# Side-chain replacements in a minibinder against a Colwellia DUF3240 domain-containing protein

Target sequence: MPEQVIFTLNVPTELKDDVIDNLITFTSITGFNLKKINGYSKEHSQFDIAEQVAGYRAIYQIEVLIALKEVQHLKASLNPICQPAKLKYWLTPVIESAHF

Starting minibinder, 93 residues: SNVPKDMTVILFTEDEELQRQVSRRIREFLAEHNVTDLAMQIRYIIAENPVTGEIEKALKITVFELDGDLAGELEGTVREHVEKLGIDHEFLN

This is the structural model for those sequences.
């Protein structure tokens, strides 16, 4: 089992600020990155009409380096925001993280 | 200038509410100026506070690749905001 993982979460624009504010208050991480991406998905049923025509959805990708043992606490913290929207996250194992 | 530029501020506060307020002000500014290709990094760091001279925990916020004029305007807006809140801070060039 890795000691650390990257927790990756894609959020729609309307939830972005709530997630960022939540992550700022979450004390067991050293920080996070955020970037806008264009999301392409086979799950088009949740897109509005303009998104269905365009074939993509504007979303923000958030990456958090975190200890594996803290992931459940992070999920619990995000659950009120993310669970109602059924947001997908995934974990990427980290072989090594250090400072030069 | 037309050269893309980063805006970086270090906030010497552990007050989560103040950290959130400054981060939200930055995001509001970017939305008001129609910046939709947002790229940001937020890091908890340890650094020397330029006001006190002490090594402190701080929050570093970077907004990447802004139009140079917009980066200057954002810096001015954030400076005014953090001064009003009484937050010790440092902007990086």
């Amino acid at each position: 089992m890795p000691e650390q993982v990257i927790f990756t979460l894609n959020v729609p624009t309307e939830l972005k600020d709530d997630v960022i504010d939540n992550l700022i208050t979450f004390t067991s991480i050293t920080g996070f990155n955020l970037k806008k991406i264009n999301g392409y998905s086979k799950e088009h049923s949740q897109f509005d009409i303009a998104e269905q025509v365009a074939g993509y959805r504007a979303i923000y990708q958030i990456e958090v380096l975190i200890a594996l043992k803290e992931v459940q606490h992070l999920k619990a913290s995000l659950n009120p925001i993310c669970q109602p929207a059924k947001l997908k996250y995934w974990l990427t194992p980290v072989i090594e993280s250090a400072h030069f | 200038s037309n050269v893309p530029k980063d805006m970086t501020v270090i906030l010497f506060t552990e007050d989560e509410e103040l950290q959130r307020q400054v981060s939200r002000r930055i995001r509001e500014f970017l939305a008001e100026h129609n910046v939709t290709d947002l790229a940001m990094q937020i890091r908890y760091i340890i650094a020397e506070n330029p006001v006190t001279g002490e090594i402190e925990k701080a929050l570093k916020i970077t907004v990447f690749e802004l139009d140079g004029d917009l980066a200057g305007e954002l810096e001015g807006t954030v400076r005014e905001h953090v001064e009003k809140l009484g937050i010790d801070h440092e902007f990086l060039n």

The site on this DUF3240 protein comprises a helix bearing Asp17, Asp21, Ile24 and Thr25, a loop from Phe26 to Thr30, and a strand from Gly31 to Lys36, with Tyr60 nearby. The binder's first helix lies against the target helix, while its second strand and the preceding loop pair with the target strand. All structures and binding outcomes are computed rather than measured.

## Arginine 20 to lysine

As a result of replacing arginine 20 with lysine, predicted affinity increases. In the binder's first helix, Arg20 rests against target Asp21 alone, whereas Lys20 also reaches Ile24 and Thr25. The slimmer side chain probably fits the target helix better while keeping the positive charge. Lys20 enters the working design.

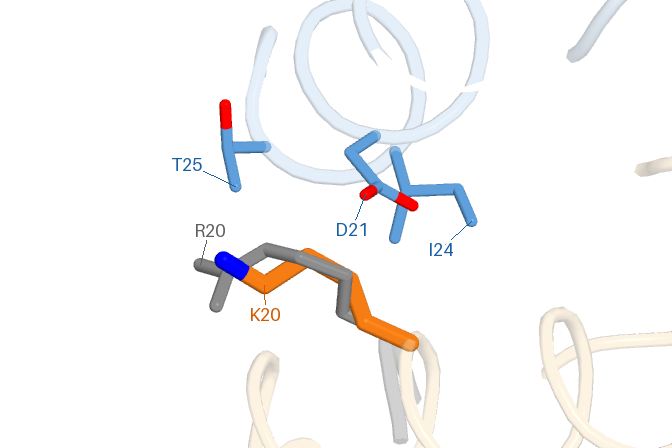
Arginine 20 to lysine beside target Asp21, Ile24 and Thr25, with the old side chain gray, the new one orange and target residues blue. In every panel, a dashed line is a polar contact in that particular model; the discussion ignores those that don't recur across predictions.

## Arginine 24 to glutamine

The sequence containing glutamine in place of arginine 24 is predicted to bind about as tightly as the working design. This helix position trades a salt bridge with target Asp21 for a hydrogen bond and packing with the same residue, apparently an even exchange. Arg24 stays.

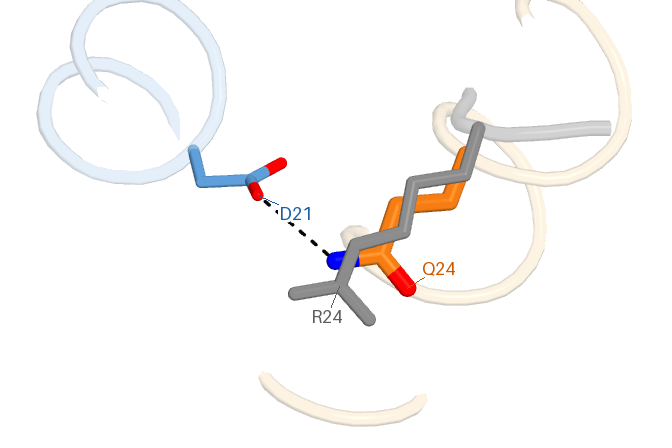
Arginine 24 to glutamine beside target Asp21.

## Tyrosine 44 to serine

The binder is changed from tyrosine 44 to serine, with no net effect on modelled binding. Ser44, in the second strand, keeps the packing and main-chain hydrogen bond with target Thr30 but loses tyrosine's bond to the Ile24 backbone. The ring and its hydroxyl thus seem to add little overall. The mutant is not carried forward.

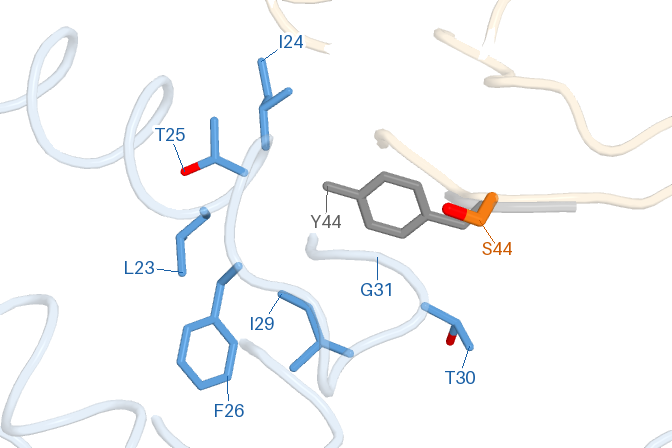
Tyrosine 44 to serine near target Ile24, Ile29 and Thr30.

## Leucine 38 to phenylalanine

In the modelled complex, the leucine 38 to phenylalanine mutant binds about as favorably as the working design. From this binder loop, either residue lies against target Leu34 and Tyr60 and makes a main-chain hydrogen bond with Lys36. Added contacts from binder Thr36, Ala39 and Arg43 bring no evident benefit, and Leu38 is retained.

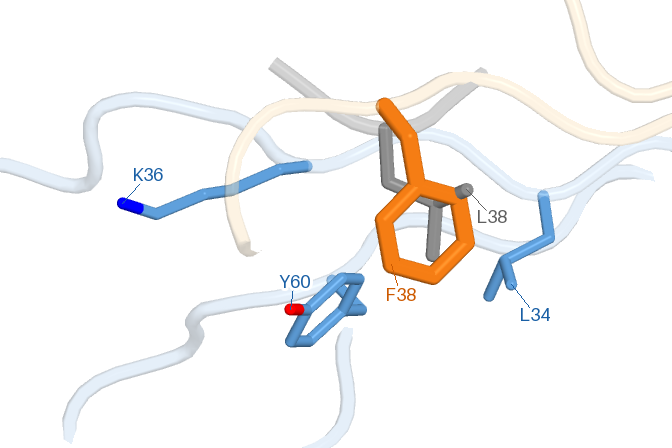
Leucine 38 to phenylalanine beside target Leu34, Lys36 and Tyr60.

## Glutamate 16 to threonine

Taken on its own, glutamate 16 to threonine appears to favor binding in the prediction. Both residues touch target Thr25 from the first helix, and elsewhere binder Arg43 gains a hydrogen bond to target Asn33. Removing a negative charge near an acidic target helix may help, although the local contacts do not explain the gain. Thr16 joins the working design.

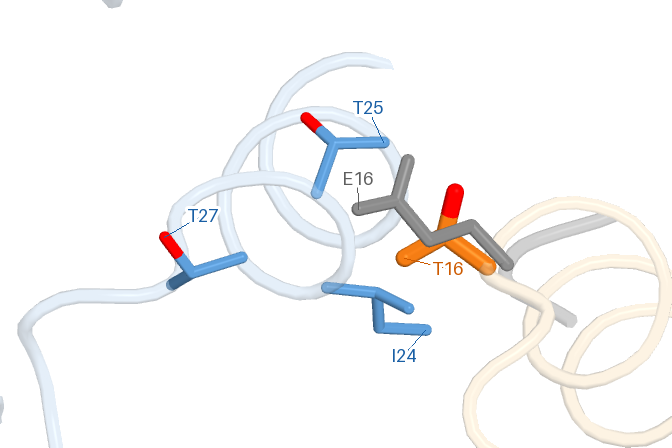
Glutamate 16 to threonine near target Ile24, Thr25 and Thr27.

## Leucine 38 to serine

As a result of replacing leucine 38 with serine, computed affinity decreases. The packing against target Leu34 and Tyr60 disappears, along with the main-chain bond to Lys36, although binder Thr36 now touches that lysine. Serine is probably too small and polar to anchor the loop on this hydrophobic patch. Leu38 stays.

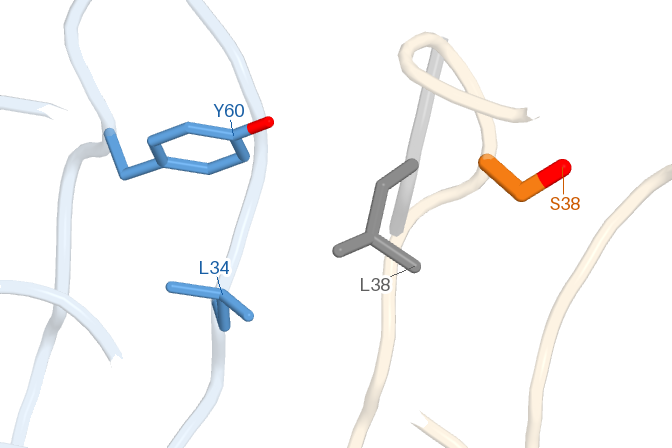
Leucine 38 to serine near target Leu34 and Tyr60.

## Leucine 38 to tyrosine

The sequence containing tyrosine in place of leucine 38 binds with essentially unchanged predicted tightness. Tyr38 still covers target Leu34 and adds a hydrogen bond to target Lys16, but gives up leucine's contacts with Lys36 and Tyr60. Binder Thr36 now hydrogen-bonds to both, which may compensate. The working design keeps leucine.

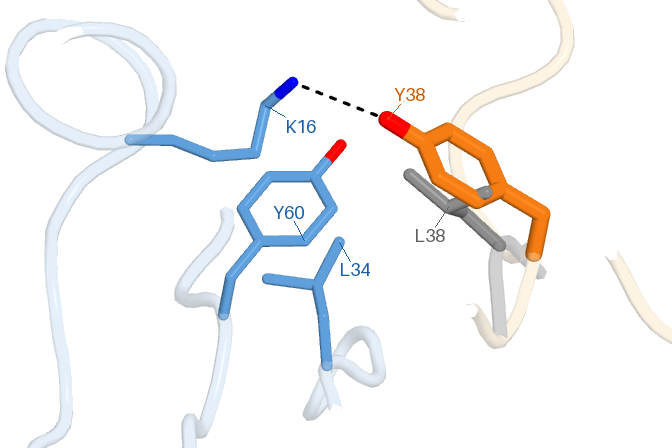
Leucine 38 to tyrosine beside target Lys16, Leu34 and Tyr60.

## Tyrosine 44 to arginine

The binder is changed from tyrosine 44 to arginine, and a large enhancement of predicted binding follows. Where the tyrosine side chain bonds only to the backbone of target Ile24, arginine bonds to the backbones of Leu23, Ile24, Phe26 and Ile29. It also lies against target Thr27 and preserves the Thr30 contacts. The guanidinium group, with its several donors and positive charge, likely caps carbonyl oxygens left exposed where the target helix ends. Arg44 is carried forward.

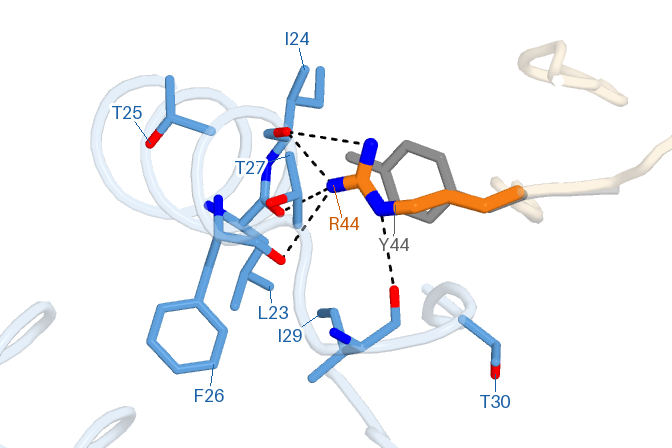
Tyrosine 44 to arginine among target Leu23, Ile24, Phe26, Thr27, Ile29 and Thr30.

## Arginine 44 to isoleucine

In the computed complex, the arginine 44 to isoleucine mutant binds less favorably than the working design. Isoleucine suits a strand and maintains the contacts with target Thr30, but its side chain cannot donate hydrogen bonds to the helix end, the likely cause of the decline. Binder Lys20 also loses touch with target Thr25. Arg44 remains.

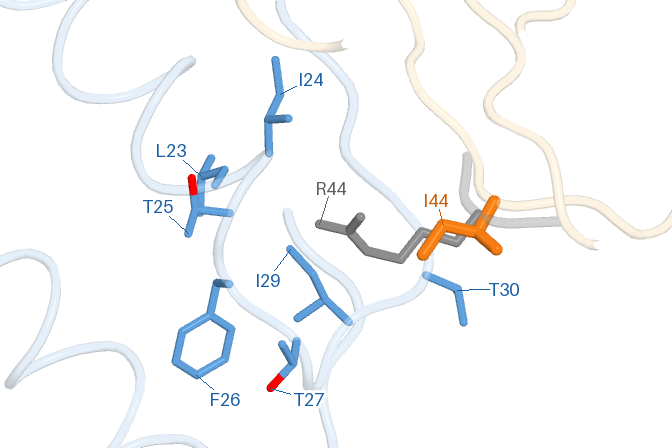
Arginine 44 to isoleucine near target Leu23, Ile24, Phe26, Ile29 and Thr30.

## Arginine 24 to glutamine

Tested singly in the current working design, arginine 24 to glutamine appears neutral for predicted binding. A hydrogen bond again replaces the salt bridge to target Asp21. The charge may be dispensable because binder Arg27 also pairs with that aspartate. The replacement is not adopted.

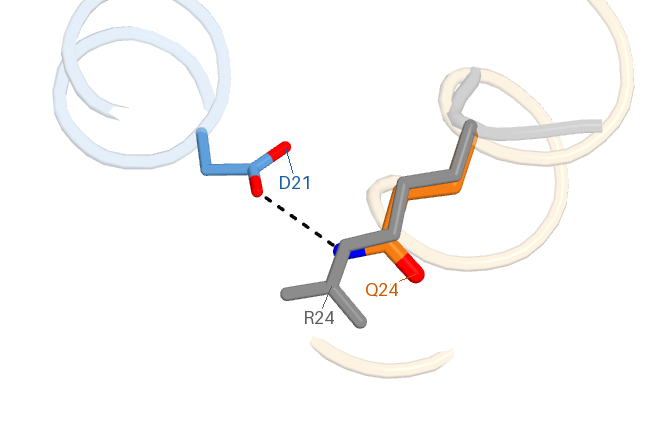
Arginine 24 to glutamine facing target Asp21.

## Leucine 38 to tyrosine

When leucine 38 is replaced with tyrosine, now alongside binder Arg44, expected affinity holds. As before, the ring meets target Leu34 and the residue bonds to Lys16, while binder Thr36 takes over contact with target Lys36 and Tyr60. The two loop arrangements seem equivalent, and Leu38 is kept.

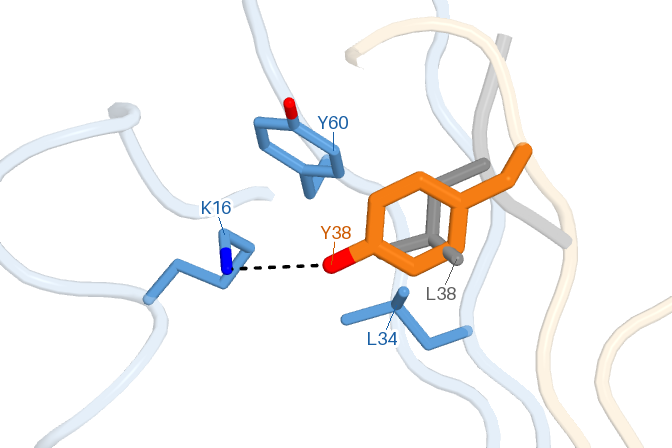
Leucine 38 to tyrosine with target Lys16, Leu34 and Tyr60.

## Lysine 20 to histidine

The sequence containing histidine in place of lysine 20 is predicted to bind the target more loosely. His20 still touches target Asp21 and Ile24 and forms a hydrogen bond to Thr25. However, binder Thr16 loses contact with that threonine, and binder Arg44 loses its bond to target Phe26. A short, mostly neutral ring may suit this acidic surface less well than a flexible cation. Lys20 stays.

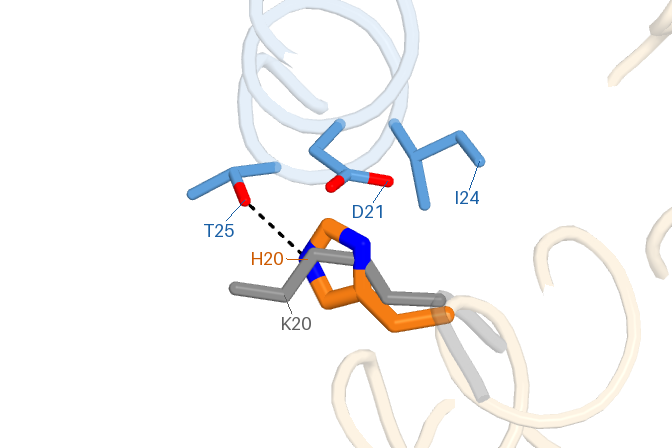
Lysine 20 to histidine beside target Asp21, Ile24 and Thr25.

## Arginine 43 to asparagine

The binder is changed from arginine 43 to asparagine, and no net effect on computed binding follows. Arg43, in the second strand, hydrogen-bonds to target Asn33 and the Phe32 backbone, whereas asparagine only grazes Thr30, Gly31 and Phe32. Binder Gln41 also exchanges its hydrogen bond to target Asn33 for simple contact. These polar bonds seem to contribute little. Arg43 is retained.

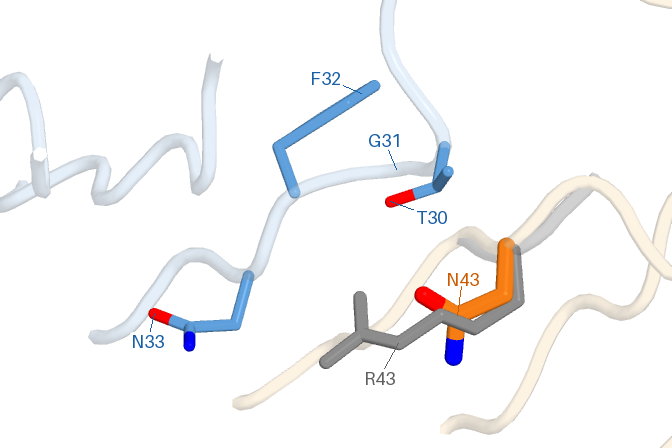
Arginine 43 to asparagine along target Thr30, Gly31, Phe32 and Asn33.

## Isoleucine 46 to proline

In the modelled complex, the isoleucine 46 to proline mutant binds about as favorably as the working design. Neither residue makes lasting contact with the target. Proline often disrupts strands, but may be tolerated here because it lies beyond the segment paired with the target. Ile46 remains.

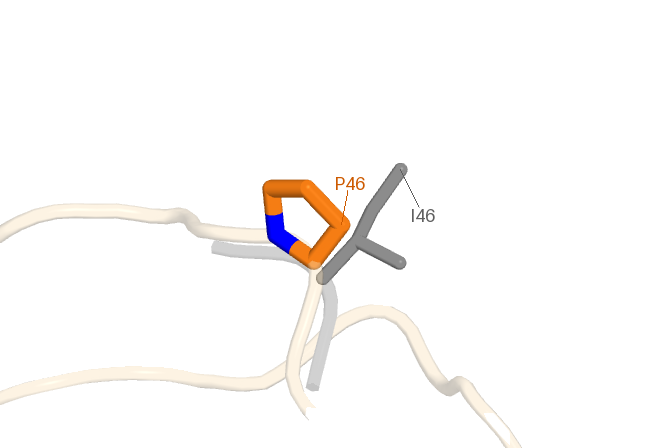
Isoleucine 46 to proline, with no target residue close enough to be drawn.

## Arginine 44 to tryptophan

Taken on its own, arginine 44 to tryptophan appears to disfavor predicted binding strongly. The indole lies against target Ile24, Ile29, Thr30 and Gly31, and the main-chain bond to Thr30 survives, but all of arginine's side-chain hydrogen bonds vanish. The bulky ring may cover backbone carbonyls without satisfying them, which could explain why it fares worse than isoleucine. Arg44 is kept.

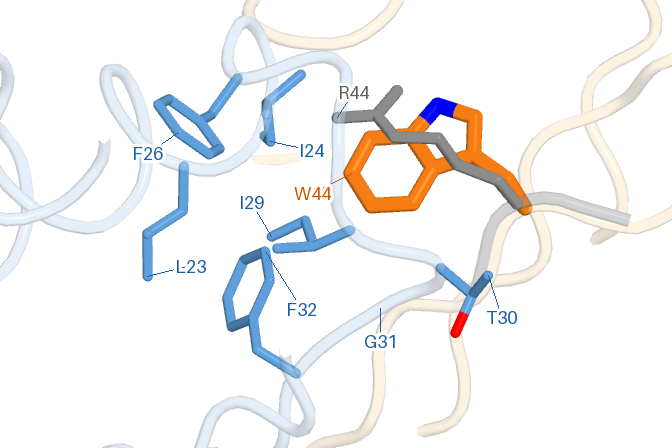
Arginine 44 to tryptophan among target Leu23, Ile24, Phe26, Ile29, Thr30 and Gly31.

## Glutamine 19 to phenylalanine

As a result of replacing glutamine 19 with phenylalanine, predicted affinity decreases sharply. Gln19, in the first helix, only brushes target Ile24. Phenylalanine settles against it, while binder Arg44 loses its bonds to the backbones of target Leu23 and Phe26. The added bulk plausibly disturbs the arginine's fit at the helix end. Gln19 stays.

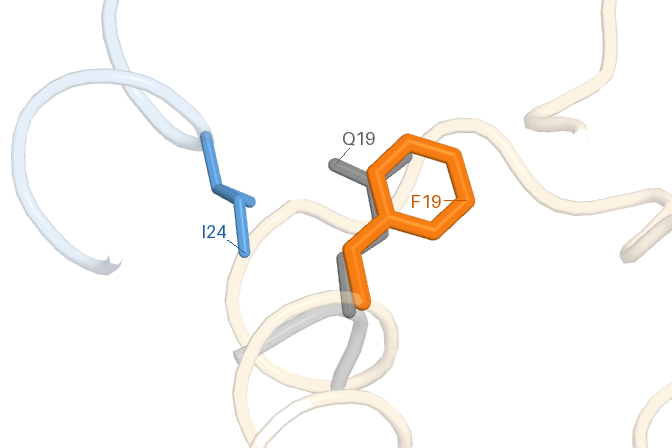
Glutamine 19 to phenylalanine beside target Ile24.

## Leucine 38 to glycine

The sequence containing glycine in place of leucine 38 is expected to bind more loosely. Like serine, glycine gives up the contacts with target Leu34, Lys36 and Tyr60, while binder Thr36 comes to touch Lys36. Binder Arg44 also loses its bond to target Phe26. The loop again seems to need a sizeable side chain, and Leu38 is retained.

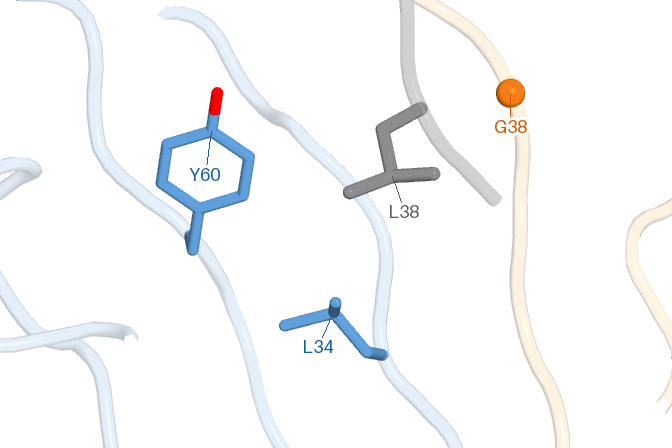
Leucine 38 to glycine near target Leu34 and Tyr60.

## The final design and the target's preferences

The best design combines glutamate 16 to threonine, arginine 20 to lysine and tyrosine 44 to arginine. Its predicted binding is far better than that of the start, and its interface is modelled with confidence.

Final sequence: SNVPKDMTVILFTEDTELQKQVSRRIREFLAEHNVTDLAMQIRRIIAENPVTGEIEKALKITVFELDGDLAGELEGTVREHVEKLGIDHEFLN

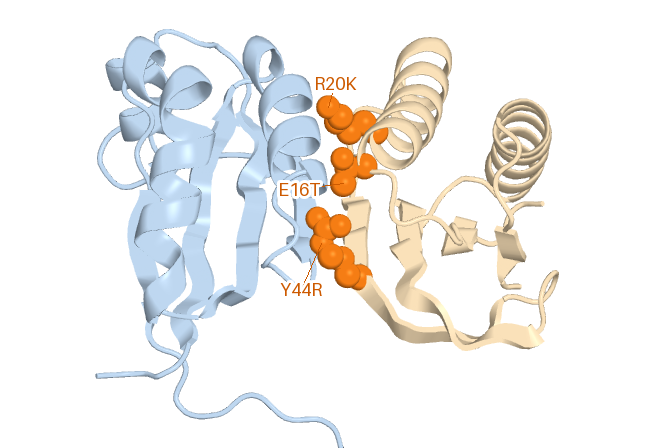
The final complex, with the target pale blue, the binder pale orange and the replaced side chains Thr16, Lys20 and Arg44 as orange spheres.

The predictions favor a binder that extends the target's sheet, with main-chain bonds from binder residues 38, 40, 42 and 44 to target Lys36, Leu34, Phe32 and Thr30. At one end of this segment, they strongly prefer arginine at 44 to engage the backbone where the target helix ends. At the other, they favor leucine or an aromatic residue at 38 to cover target Leu34. Between them, binder Ile42, which is not varied, rests on target Ile24 and Phe32.

Along the binder helix, the predictions favor threonine over glutamate at 16 and lysine over arginine or histidine at 20. Binder Arg27, also unvaried, pairs with target Asp17 and Asp21. Positions 24 and 43 tolerate neutral amides, and 46 tolerates proline. The choices predicted to be most worth avoiding are serine or glycine at 38, a hydrophobic residue at 44, and a bulky ring at 19, where extra packing appears to come at the expense of Arg44's hydrogen bonds.